The target is a SnoaL-like domain-containing protein.

Target sequence: MTTEITAYDPTRLPAPVLSYLDARDENRYADARVLFAPAATVLDDGRTYQGTDEIGAWIERSSDEYEYTATRIGQRTDDESSITVQIRLDGNFPGGTVTLRYQFELEEDQITRLEIEV

Starting binder: LLRTEAQLEAMSLRELFVLDKETRRYFRANPGGNDPYFRSVERMQHLVEYLMGYRWIRERRERRAQ

Computed backbone of the complex, before any changes:
């Protein structure tokens, strides 16, 4: 509760987080999928995807770069195993912009949980 | 007009569009508002716009053209 989101700095991201974000930006589905632990969970604005098969399908479904651009604008290290990355989407959708918080939880260099919140 | 964050998060995209229109009507009827209720509606509207935007994106993903 004392930490504030600071400007994006990839040199301070855990490697799996940076690799995930890069893979998603480049539509490298398999590279993004393998960064998740076998029992990992994704919560995408209240929708839950459990395990690598569901997460893999979610990754493929959500990799539509034609609809918007994604900009990494901030981050917050929540603790030794948790980090939040603030991502702004801009595009042709209602409101034209939305800022999302991607909260990662990590174990052994794998993503165990990703929660995306508006 | 006010909803909690939990209520907003539970709303459908259609419900969010309706609330957005009602909120915009409220702002037009209250130009220059600065009372606590007005400020609360402004904060709520920010979240409504973000929810509409992201959920619209998700619906398009599911209806991607063949």
């Amino acid at each position: 509760m004392t930490t504030e989101i600071t400007a994006y700095d990839p040199t301070r991201l855990p490697a799996p987080v940076l690799s995930y974000l890069d893979a998603r930006d480049e539509n490298r589905y398999a590279d993004a999928r393998v960064l998740f632990a076998p029992a990992a969970t994704v919560l995408d604005d209240g929708r839950t995807y459990q395990g690598t098969d569901e997460i893999g399908a979610w990754i493929e479904r959500s990799s539509d770069e034609y609809e918007y651009t994604a900009t990494r604008i901030g981050q917050r290290t929540d603790d030794e195993s948790s980090i939040t990355v603030q991502i702004r989407l801009d595009g042709n959708f209602p409101g034209g912009t939305v800022t999302l918080r991607y909260q990662f939880e990590l174990e052994e260099d794998q993503i165990t949980r990703l929660e995306i919140e508006v | 007009l006010l909803r909690t964050e939990a209520q907003l998060e539970a709303m459908s995209l259609r419900e969010l569009f309706v609330l957005d229109k009602e909120t915009r009507r409220y702002f037009r009827a209250n130009p220059g508002g600065n009372d606590p209720y007005f400020r609360s509606v402004e904060r709520m509207q920010h979240l409504v716009e973000y929810l509409m935007g992201y959920r619209w994106i998700r619906e398009r993903r599911e209806r991607r053209a063949q």

Every structure and effect on binding described here is a computed prediction, not a measurement.

Problem: The starting binder is the first parent, the design to beat. Its I57 rests against target Y68 and F93, while R58 bonds to target D45 and the D44 backbone, near R47. What do I57N and R58Q do?

Solution: The mutant ranks far lower, and the model cannot place it reliably. Losing both a hydrophobic contact and a salt bridge may be responsible.

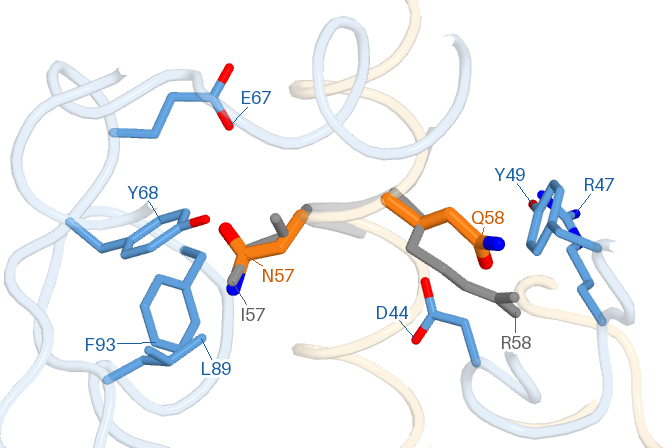
I57N and R58Q overlaid on the parent's pose, with old side chains gray, new ones orange, and target residues, including D44, Y68 and F93, blue. Only one of the repeated predictions is pictured each time, with dashes for its possible hydrogen bonds; only those that persist from model to model count as bonds in the text.

Problem: Binder E9, in helix 1, has no lasting target contact. How does E9K fare?

Solution: It is predicted to be beneficial, and this mutant becomes the parent. K9 lies near the like-charged target R101, and binder W56 loses target N92, so the contacts do not explain the gain.

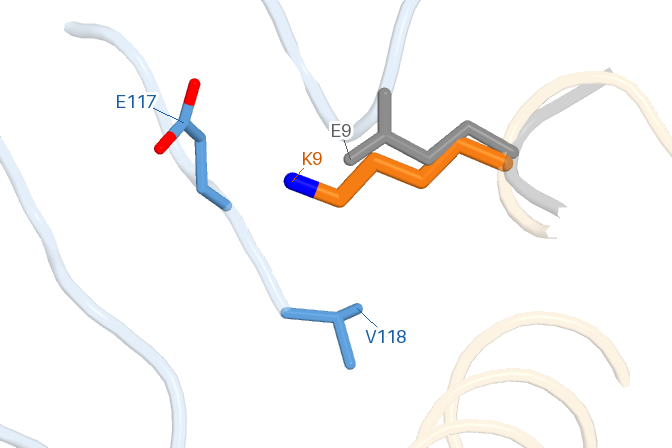
E9K with target E117 and V118.

Problem: In binder helix 3, Y50 lies against target T97, V98, T99 and V118, and R58 pairs with target D45. What follows from Y50Q with R58P?

Solution: Predicted binding is much weaker. Q50 hydrogen-bonds to the target backbone at T97 and T99, but P58 only grazes target R47. Proline probably disturbs the helix, though the changes are not tested separately.

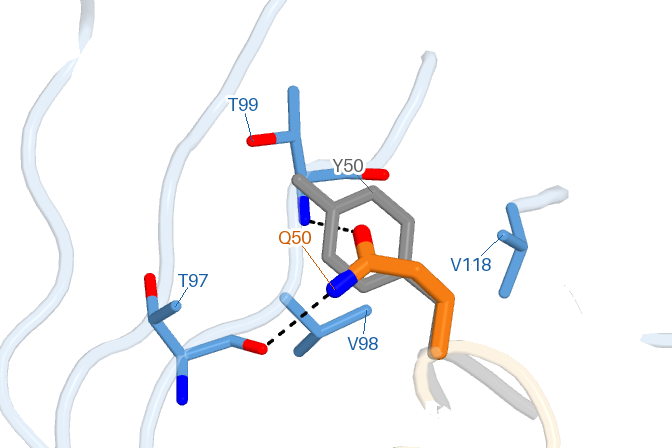
Y50Q with target T97, V98, T99 and V118.

Problem: Binder E62 brushes target R47. What is the effect of E62W?

Solution: The mutant ranks lower. W62 leans on target R61; an acidic side chain may suit this arginine-rich patch better than a bulky ring.

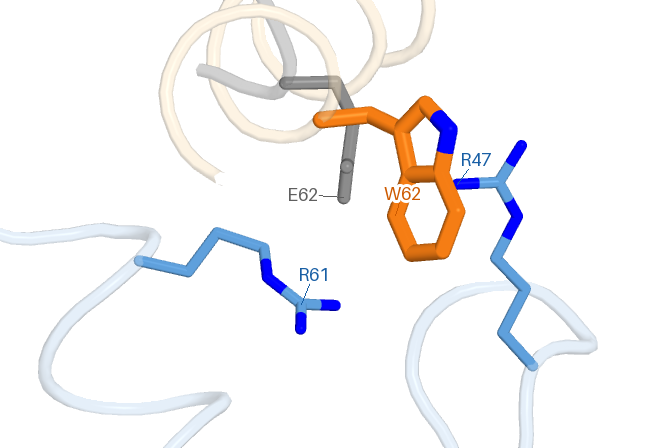
E62W with target R47 and R61.

Problem: Binder Y54 hydrogen-bonds to target D44 and nestles among L89, L100, I116 and V118. Binder I57 meets target Y68 and F93. How do Y54F and I57L compare?

Solution: They are predicted to be strongly deleterious, leaving the binding mode uncertain. The missing hydroxyl, the altered branching or both may spoil the fit.

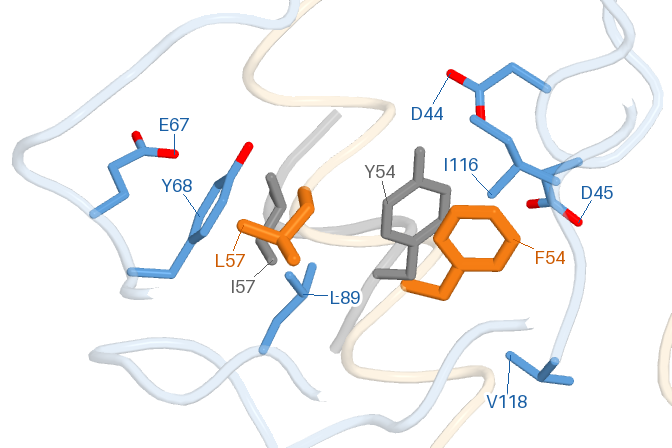
Y54F and I57L with target D44, Y68 and L89.

Problem: Binder R58 and R60 form salt bridges with target D45 and E67, respectively. What happens with R58K and R60M?

Solution: By the model, this mutant is less likely to bind. K58 pairs with target D44 and D45, but M60 finds no stable partner, so the lost E67 bridge may contribute.

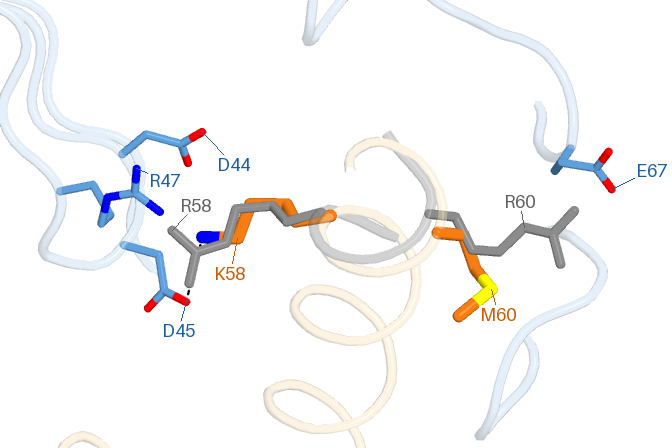
R58K and R60M with target D44, D45, R47 and E67.

Problem: Binder E49 skims target P94, and binder I57 sits against target Y68 and F93. Where do E49R and I57K rank?

Solution: They rank far lower, with no dependable placement on the target. A charge against those aromatic rings is plausibly costly, although E49R may also matter.

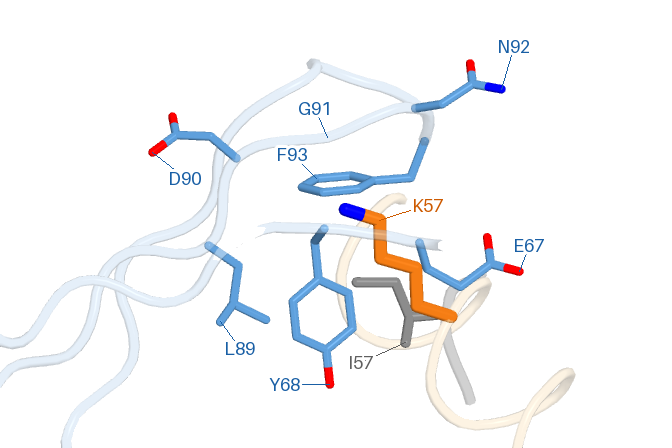
I57K overlaid on the parent's pose, with target Y68, L89 and F93.

Problem: Binder Y50 spans target T97 to T99 and touches V118. What does Y50T do?

Solution: Predicted binding weakens greatly. T50 retains only target V98 and V118, suggesting that threonine is too short to reach along the strand.

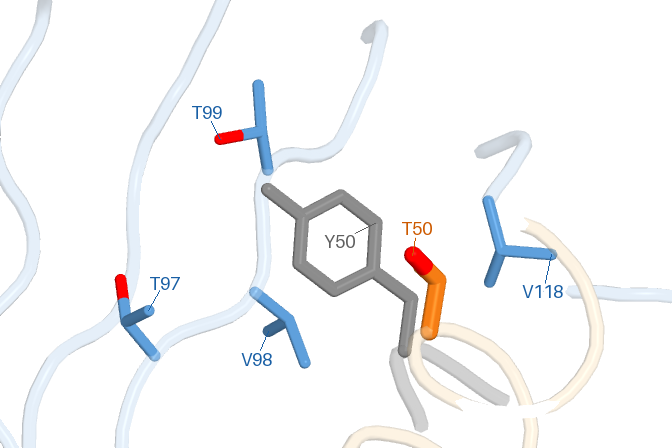
Y50T with target T97, V98, T99 and V118.

Problem: Binder E59 has no consistent partner on the target. Does E59W alter the ranking?

Solution: The change is predicted to be neutral and is not kept. W59 also lacks a partner, which probably explains the tolerance.

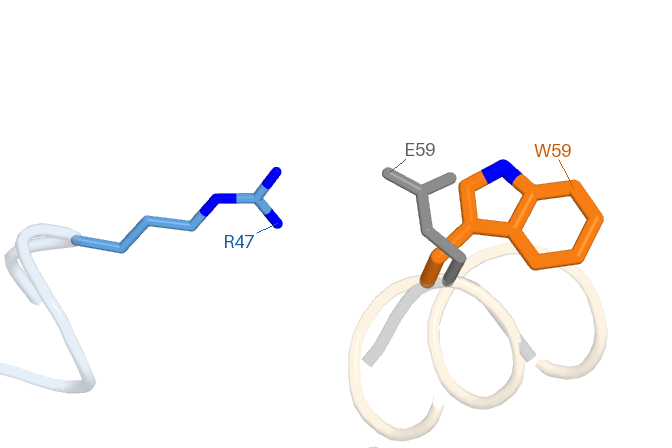
E59W with target R47.

Problem: Binder L51 touches target V118, while R58 sits among target D44, D45 and R47. What comes of L51I with R58E?

Solution: The pair is predicted to be deleterious. I51 keeps target V118, but binder Y54 loses it. E58 pairs with target R47 yet lies near D44, where repulsion may outweigh the new bridge.

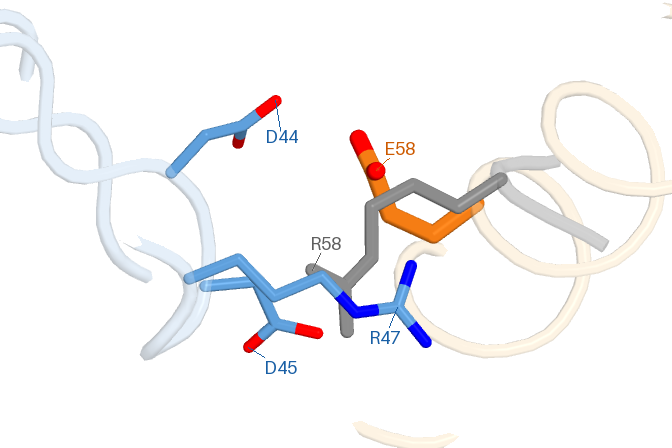
R58E with target D44, D45 and R47.

Problem: Binder Y54 hydrogen-bonds to target D44, whereas binder E59 makes no regular contact. How do Y54F and E59I fare?

Solution: The mutant is far inferior by the score. F54 keeps several hydrophobic contacts but lacks the D44 bond, and binder R58 loses its own bond to that target residue. I59 remains free, and this position tolerated tryptophan, so the missing hydroxyl is the likelier cause.

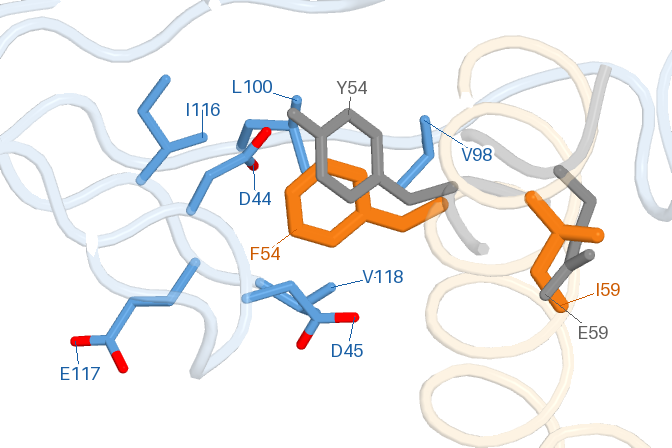
Y54F and E59I with target D44, D45, L100 and I116.

Problem: Binder E49 lightly contacts target P94, and Y50 covers target T97 to T99. What results from E49I with Y50Q?

Solution: Predicted binding is stronger, making this the new parent. I49 grazes target P94 and G95, while Q50 hydrogen-bonds to the target backbone at T97 and T99 and still touches V98 and V118. An amide suits exposed strand backbone, though either change could supply the gain. The result also points to proline as the trouble in the Y50Q, R58P mutant.

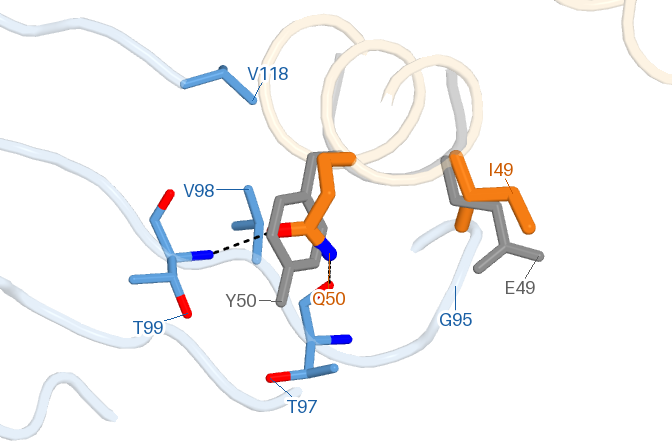
Y50Q and E49I with target G95, T97, V98 and T99.

Problem: Binder Y54 contacts target D44 and nearby hydrophobic residues, and R55 pairs with target D45. What do Y54M and R55Y do?

Solution: The model finds binding much less likely and gives no trustworthy arrangement. Removing the tyrosine at 54 and the charge at 55 probably undermines the hold on both target aspartates.

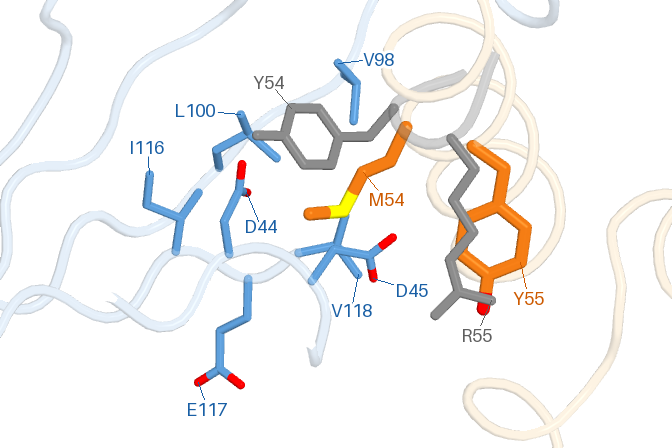
Y54M and R55Y with target D44, D45, L100 and I116.

Problem: Binder Q50 bonds to the backbone of target T97 and T99, and G53 just reaches target F93 and P94. How does Q50Y with G53F rank?

Solution: It ranks far lower, and its position on the target is uncertain. Earlier parents accommodate Y50, so crowding by F53 is the more plausible reason.

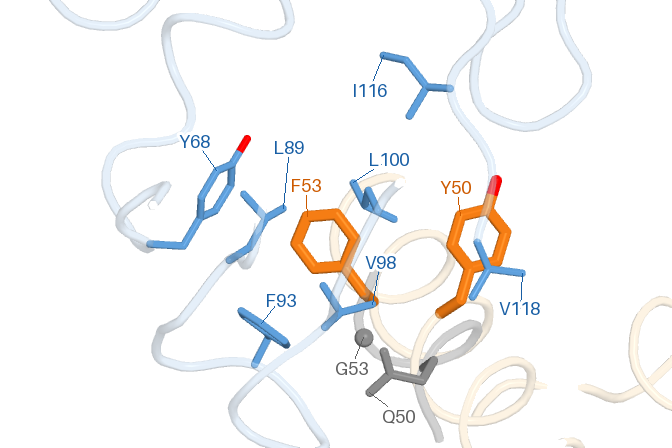
Q50Y and G53F with target F93, V98 and V118.

Problem: Binder G53 lies beside target F93 and P94, and R55 bridges to target D45. What if G53F is paired with R55K?

Solution: The combination is predicted to be highly deleterious. K55 preserves the bridge, while F53 presses against target G91, F93 and G96 to V98. Binder Q50 loses its bond to target T97 and its contact with V118, suggesting that the new ring displaces it.

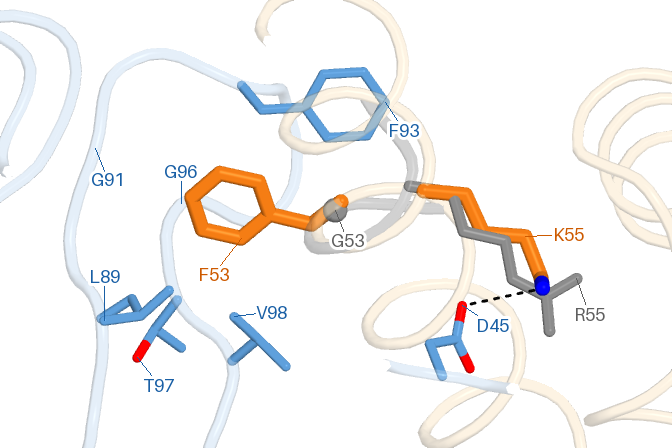
G53F and R55K with target D45, F93, T97 and V98.

Problem: Binder R58 bonds to target D44 and D45, close to the positive R47. What is the effect of R58V?

Solution: The mutant is superior by the score and becomes the parent. V58 hardly contacts those residues, but binder R61 gains a salt bridge to target D44, and binder E62 a hydrogen bond to target Y49, though some other contacts are lost. A compact, uncharged side chain may relieve repulsion and let its neighbours rearrange.

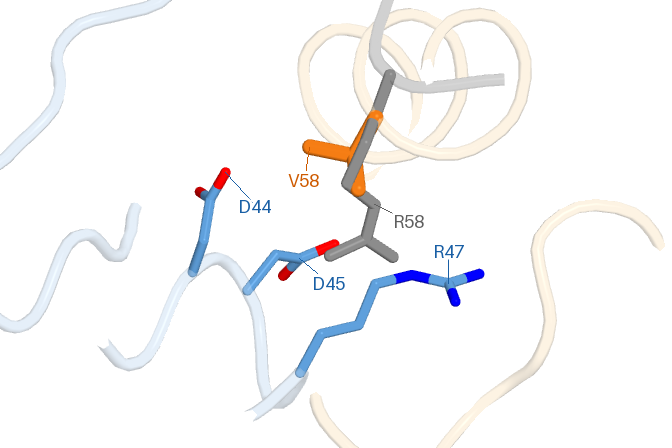
R58V with target D44, D45 and R47.

Problem: Binder I49 brushes target P94 and G95, and V58 skims target D44, D45 and R47. What follows from I49V with V58P?

Solution: Predicted binding is far weaker. V49 keeps the same light contacts, but P58 grazes only target R47, and binder R61 and E62 lose their bonds to target D44 and Y49. Proline, which lacks a backbone amide hydrogen, again probably distorts the helix.

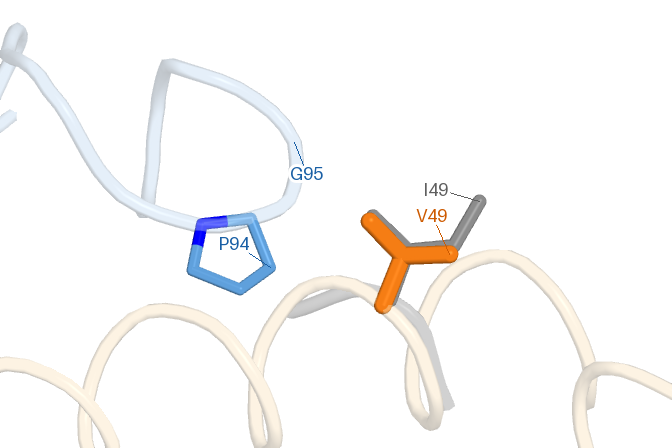
I49V with target P94 and G95.

The best design carries E9K, E49I, Y50Q and R58V, and ranks far higher than the start.

Final binder: LLRTEAQLKAMSLRELFVLDKETRRYFRANPGGNDPYFRSVERMQHLVIQLMGYRWIVERRERRAQ

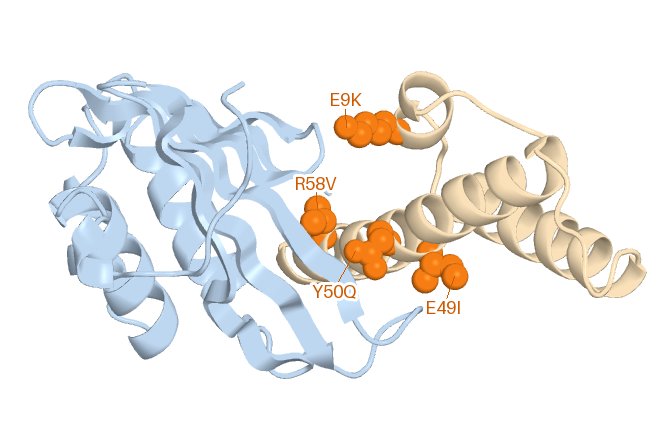
The final complex, with the target pale blue, the binder pale orange and side chains that differ from the start as orange spheres.

The predictions favor an interface carried by an unbroken helix 3. At its centre, they favor tyrosine at binder position 54, bonding to target D44 while touching L89, L100 and I116, and isoleucine at 57 against target Y68 and F93. Position 50 needs enough reach for the target's T97 to T99 strand, with glutamine, alongside I49, doing best. Glycine at 53 and valine at 58 appear to leave useful room.

Around this centre, the predictions favor complementary charges: binder K9, R55, R60, R61 and E62 pair with target E117, D45, E67, D44 and R61, respectively. They disfavor threonine at binder position 50 and tryptophan at 62. Judging from paired changes only, they also disfavor bulk at 53, losing the hydroxyl at 54, polar or charged residues at 57, and proline or glutamate at 58.